# Side-chain replacements in a nanobody designed against a VOC domain-containing protein

Target, a VOC domain-containing protein from Acidobacteriaceae: MSYRFTAMLHIPGDVREAVSFYERAFGATTGWSTPPAEDMVAQLLVHGAEFWVHPEGEAIGNPSPAQLGGTAVRLMLIVDDPDAVFDQAVASGAVVRSPMQDRDYGWRDGSVQDPFGHRWEIGKPL

Starting nanobody (VHH), the binder: QVQLQESGGGLVQAGGSLRLSCAASGNTFSINAMGWYRQAPGKEREFVAGIPLGMTYYADSVKGRFTISRDNAKNTVYLQMNSLKPEDTAVYYCAAQLAGERSPYWGQGTQVTVSS

In silico complex, binder last:
Amino acid sequence: MSYRFTAMLHIPGDVREAVSFYERAFGATTGWSTPPAEDMVAQLLVHGAEFWVHPEGEAIGNPSPAQLGGTAVRLMLIVDDPDAVFDQAVASGAVVRSPMQDRDYGWRDGSVQDPFGHRWEIGKPL
Amino acid sequence: QVQLQESGGGLVQAGGSLRLSCAASGNTFSINAMGWYRQAPGKEREFVAGIPLGMTYYADSVKGRFTISRDNAKNTVYLQMNSLKPEDTAVYYCAAQLAGERSPYWGQGTQVTVSS
Repeated sequence: MSYRFTAMLHIPGDVREAVSFYERAFGATTGWSTPPAEDMVAQLLVHGAEFWVHPEGEAIGNPSPAQLGGTAVRLMLIVDDPDAVFDQAVASGAVVRSPMQDRDYGWRDGSVQDPFGHRWEIGKPL
Repeated sequence: QVQLQESGGGLVQAGGSLRLSCAASGNTFSINAMGWYRQAPGKEREFVAGIPLGMTYYADSVKGRFTISRDNAKNTVYLQMNSLKPEDTAVYYCAAQLAGERSPYWGQGTQVTVSS
């Protein structure tokens, strides 16, 4: 028996802009999707890992961070070169929340908030 | 690897109904999404309906007339097509998208012909 896990990120505004951002920031590619539109849904692939993007919808219980004024979830992106990925995310429009540095708990990580309000920690174990 | 087998196509008069089936075999646990696409002669393949992670989505041209559903025990996806129109005439393809893979797996297609 095997388990799988993924995340569905709710996006305020035009989901096409989110797909474009994750392509630039993380080198994401699109797997399954509805036809491109503001309200599209897409599977995004980052070097074999995946997550999904979906439009926000208050009436159906799919709030975005913008609608909530924040998020209770921080996504962990574990990569071979966290400095390069962190810098690319910032160059693509993410805002630094915590600078990239070696941590006492044995990781090198930093964190950003993307333009859609989702929080990403980018790092690797040392 | 996943293999897909469509069935249920045929000839129907406008206003009628058909139910398409798509049975999946192989690595079915890894399937994130299944859906239906169609291709009329001389046109590109177009999205009809999908059921990613259990949620349902429809092309505007079929909303209210078509319903997609999945029987997980049988690894089978259905497309109930009601109020059929001549413009629904096409080869209908089932597709399955696996976790972590970019390209879907395709079935061989089943012909649906809607006569006036």

Residues are numbered sequentially along each chain, not by an antibody scheme. All structures and binding effects here are predicted by computation, and none is measured.

The site is a set of target strands carrying T29, W32, Q43, L45, E50, W52 and H54, bordered by loop residues including R4, T34, P35 and V41. In the starting model, the binder's CDR1 lies against target R4 and both tryptophans, CDR2 against the tryptophans, V41 and H54, and CDR3 along T29, W32, Q43 and E50. Each mutant is made from and compared with the current lead, initially the starting design.

Mutant 1. The P52→N, Y57→E variant of the binder is predicted to lose affinity. In the current lead, binder P52 rests on target W32 and W52, while binder Y57 lies against T34 and V41 and hydrogen-bonds to H54. The mutant has no reliable modelled pose. Exchanging two rings for polar groups probably removes useful nonpolar contact, and neither replacement is kept.

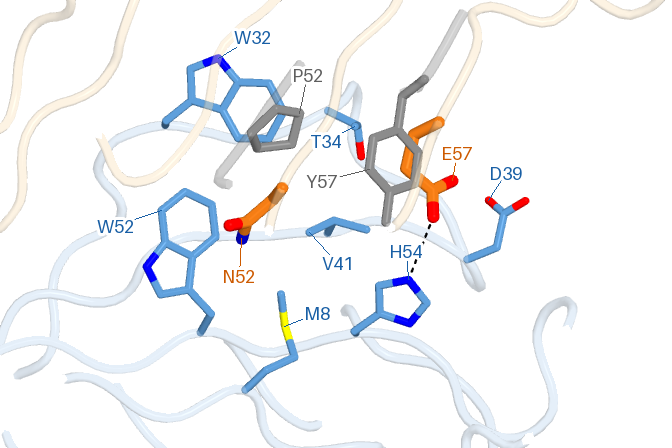
Binder replacements P52→N and Y57→E near target W32, T34, V41, W52 and H54, with old side chains gray, new ones orange and target residues blue. Here and below, any dashes link polar atoms that lie close in one sampled model; some don't hold up in repeat predictions, and the text doesn't count them.

Mutant 2. Variant A99→L, G100→I shows a loss in computed affinity. Binder A99 touches target R4, and the backbone of binder G100 hydrogen-bonds to target E50. The mutant cannot be placed with confidence. Leucine may crowd R4, or the β-branched isoleucine may strain the loop, and the pair is dropped.

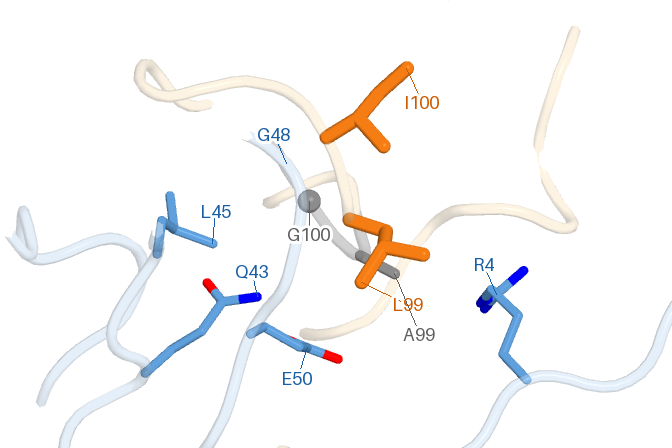
Binder A99→L and G100→I with target R4, Q43 and E50.

Mutant 3. If the binder undergoes N32→E and R102→E, its complex with the target is expected to form more readily. Binder N32 hydrogen-bonds to target R4 and E50. E32 instead forms a salt bridge with R4 and a hydrogen bond to Q43, keeping the contact with W52. Binder E102 retains the arginine's contact with target T29 and adds L45. The salt bridge plausibly outweighs the nearby like charge of target E50, although either replacement could be responsible. This mutant becomes the current lead.

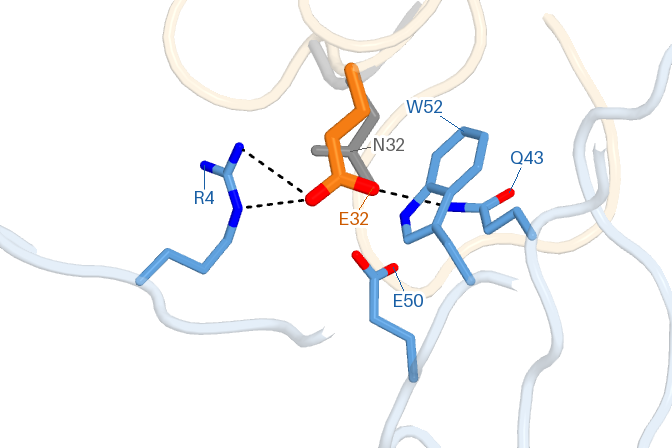
Binder N32→E with target R4, Q43, E50 and W52.

Mutant 4. Within the binder, the Q97→N, G100→L change increases predicted affinity. The shorter binder N97 gives up target G31 but stays on W32. Binder L100 preserves the backbone hydrogen bond to target E50 and adds packing against A49 and E50, a likely source of the gain. Position 100 can therefore hold a large side chain, which suggests that bulk there was not itself the problem in mutant 2. Both replacements are carried forward.

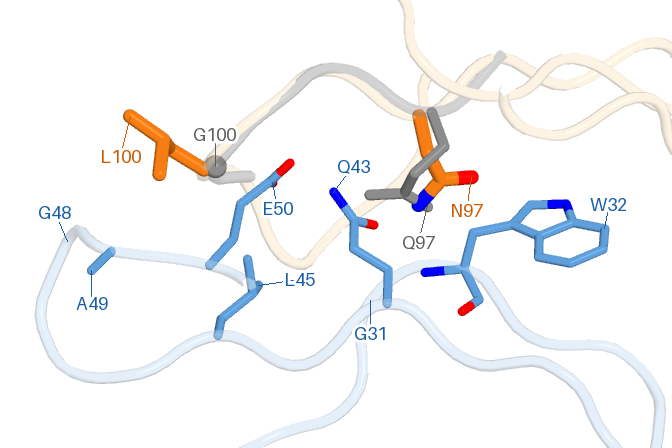
Binder Q97→N and G100→L with target G31, W32, A49 and E50.

Mutant 5. Predicted binding, given N97→I and E102→D, drops sharply. In the current lead, binder N97 sits on target W32, and binder E102 hydrogen-bonds to T29 and touches L45. No dependable pose emerges for the mutant. Isoleucine may fit poorly beside W32, or aspartate may be too short to span T29 and L45. The current lead stands.

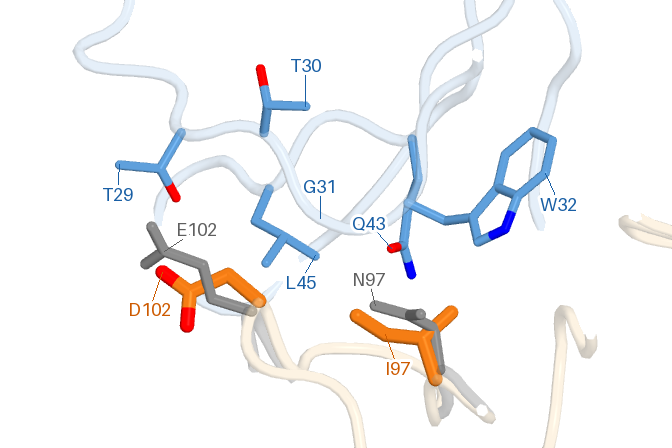
Binder N97→I and E102→D with target T29, W32 and L45.

Mutant 6. The A33→W, G50→L variant is predicted to lose much of its affinity. Binder A33 lies against target W32, which binder G50 only grazes. The mutant's placement is uncertain, but two much larger side chains probably leave too little room for the target's indole ring. Both are discarded.

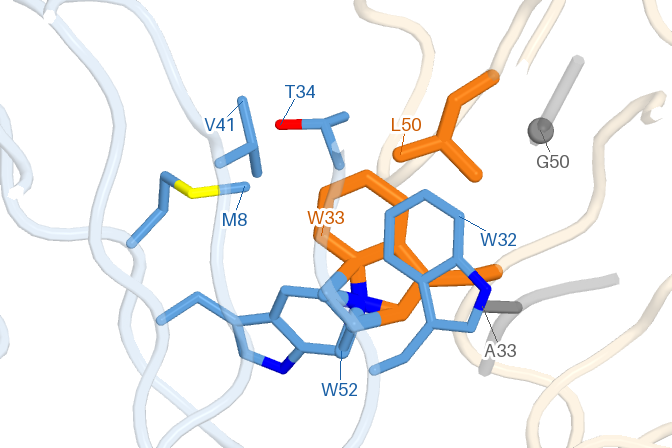
Binder A33→W and G50→L with target W32, V41 and W52.

Mutant 7. Variant E32→D, A99→S shows a loss in modelled affinity. Binder D32 keeps the salt bridge to target R4 and the hydrogen bond to Q43. It lacks the packing on R4 and the hydrogen bond to W52 that E32 makes in the current lead. Binder S99 adds hydrogen bonds to target R4 and E50, but these apparently do not make up for the shorter acid. The pair is not retained.

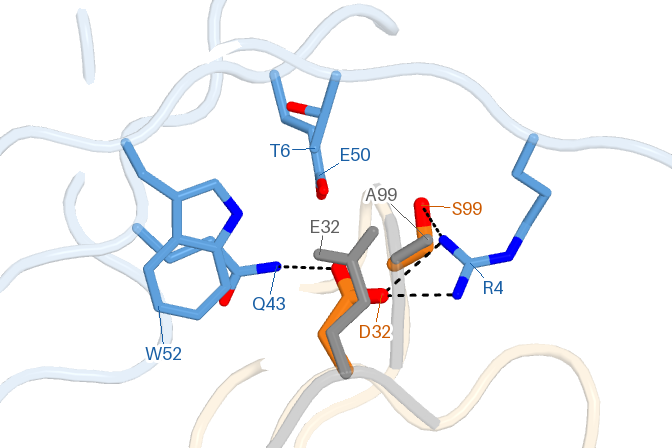
Binder E32→D and A99→S with target R4, Q43, E50 and W52.

Mutant 8. With S30→D and E32→D in the binder, the complex is expected to form less readily. Binder S30 only brushes target R4, whereas D30 forms a salt bridge with it. Binder D32 loses the same contacts as in mutant 7. Extra charge pairing at R4 seems to be no substitute for the reach of glutamate, and the current lead is unchanged.

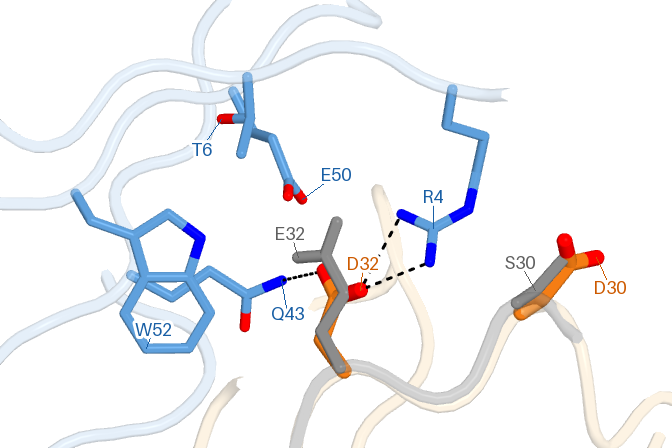
Binder S30→D and E32→D with target R4, Q43, E50 and W52.

Mutant 9. The G50→S, P52→A change increases the binder's computed affinity. Where glycine made only glancing contact, binder S50 fits against target W32 and hydrogen-bonds to it. Binder A52 touches both target tryptophans, as proline did. Binder Y57 gains contact with W32 but loses its hydrogen bond to H54, and binder M55 leaves target M8. A closer fit around W32 appears to outweigh these losses, though the two replacements are not tested separately. This mutant is the new current lead.

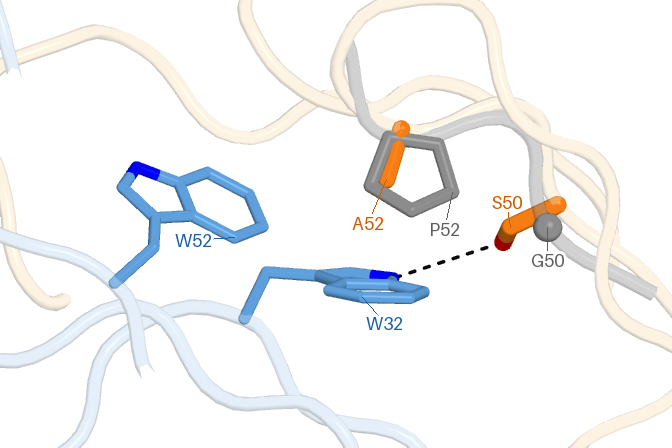
Binder G50→S and P52→A with target W32 and W52.

Mutant 10. Binding, given N97→R and L98→E, is predicted to fall steeply. Binder N97 contacts target W32, and the backbone of binder L98 hydrogen-bonds to Q43. The model finds no convincing arrangement for the mutant. A long, charged side chain beside W32, or the loss of leucine, may unsettle CDR3. Neither replacement is adopted.

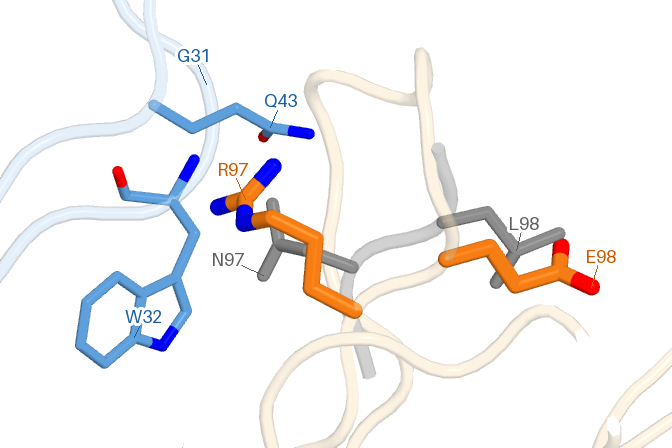
Binder N97→R and L98→E with target G31, W32 and Q43.

Mutant 11. The L98→N, L100→Y variant loses substantial affinity in the prediction. Both binder leucines make backbone hydrogen bonds, L98 to target Q43 and L100 to E50, and L100 also lies on A49. The mutant's pose is unresolved. Tyrosine may be too large at 100, or leucine at 98 may help to shape the loop. The leucines stay.

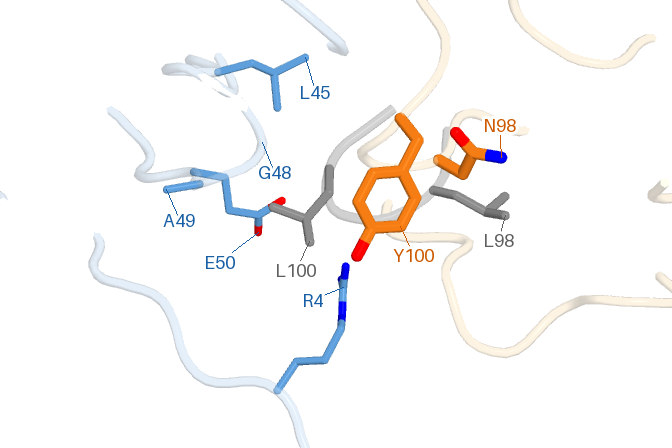
Binder L98→N and L100→Y with target L45, A49 and E50.

Mutant 12. Variant A52→S, L53→I shows a large loss in predicted affinity. Binder position 52 still touches target W32 and W52, and position 53 still touches W52, so the contacts do not explain the result. A hydroxyl between the rings or altered branching at 53 might be costly. The pair is rejected.

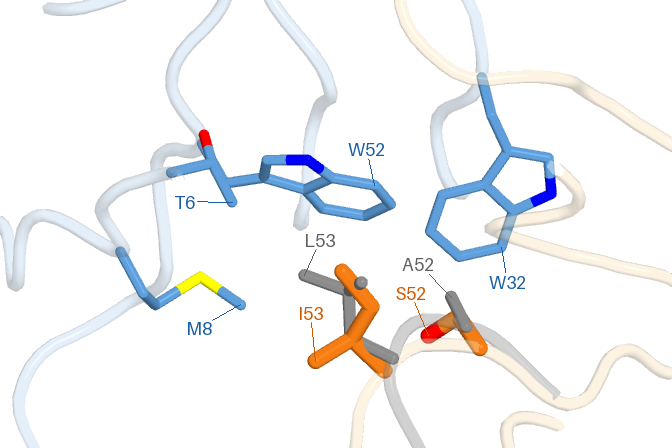
Binder A52→S and L53→I with target W32 and W52.

Mutant 13. If the binder undergoes L53→M and E101→R, the complex is modelled to form less readily. Binder M53 rests on target W52 as leucine does. Binder position 101 stays marginal, skimming target Q43 and L45 and now G31, while binder L100 gains contact with G48. These contacts offer no clear cause, and the current lead remains.

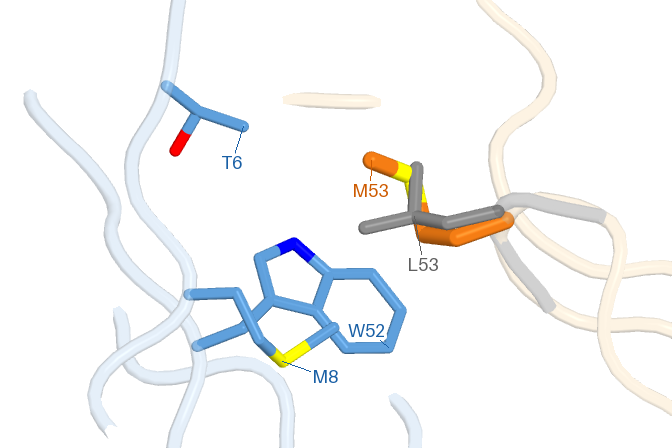
Binder L53→M with target T6, M8 and W52.

Mutant 14. Within the binder, the L53→Q, A99→H change greatly decreases predicted affinity. Binder L53 covers target W52, and binder A99 sits against R4. No trustworthy pose is obtained for the mutant. A polar amide may suit the indole poorly, and histidine may crowd the arginine. Neither is kept.

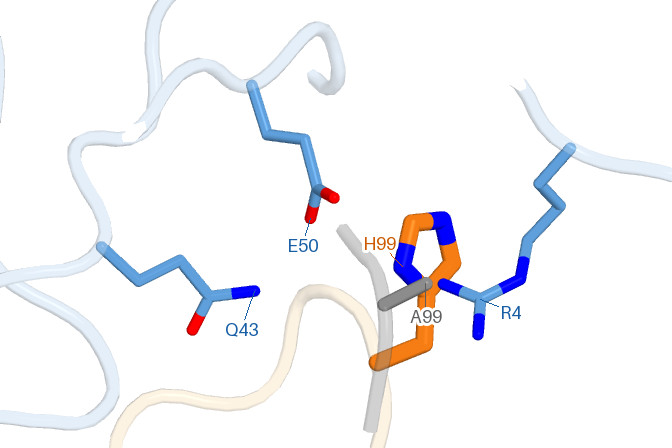
Binder A99→H with target R4, Q43 and E50.

Mutant 15. Computed binding, given E32→D and G54→D, drops. Binder position 54 has no stable target contact before or after. Binder D32 again loses the packing on target R4 and the hydrogen bond to W52. Binder M55 regains target M8, but F29 loses its backbone hydrogen bond to R4, and A99 no longer touches R4. A looser hold on this arginine is the likely cost, and the pair is dropped.

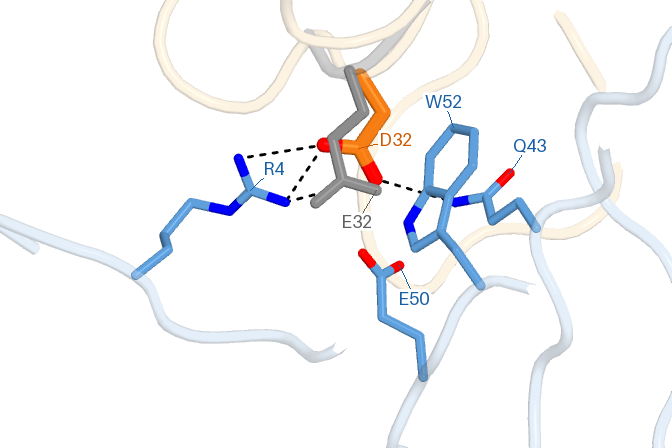
Binder E32→D with target R4, Q43, E50 and W52.

The best design overall is mutant 9, which carries N32→E, G50→S, P52→A, Q97→N, G100→L and R102→E. It is predicted to bind far better than the starting design, with moderate confidence in the modelled interface.

Final sequence: QVQLQESGGGLVQAGGSLRLSCAASGNTFSIEAMGWYRQAPGKEREFVASIALGMTYYADSVKGRFTISRDNAKNTVYLQMNSLKPEDTAVYYCAANLALEESPYWGQGTQVTVSS

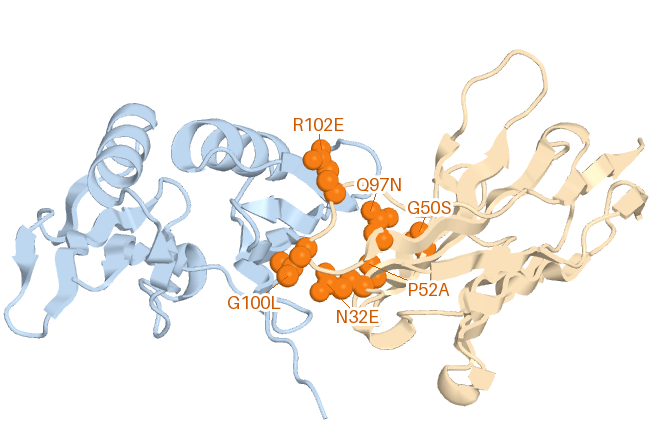
The final complex, with the target pale blue, the binder pale orange and side chains that differ from the start as orange spheres.

The predictions favor a binder that fits closely around target W32 and W52 and holds target R4. Around the tryptophans, they favor small residues at binder 33, 50 and 52 (alanine, a hydrogen-bonding serine and alanine), with L53, Y57 and N97 completing the cover. At R4, they favor a glutamate at binder 32, long enough also to hydrogen-bond to target Q43 and W52, flanked by F29 and a small A99. In CDR3, they favor leucines at 98 and 100, whose backbones bond to target Q43 and E50, and a glutamate at 102 against T29 and L45.

The predictions disfavor aspartate at binder 32, bulk at 33 and 50, and polar residues at 52. Every mutant that replaces L53, N97, L98 or A99 also fares worse, even when it adds hydrogen bonds. Because all replacements come in pairs, these preferences for individual positions remain inferences.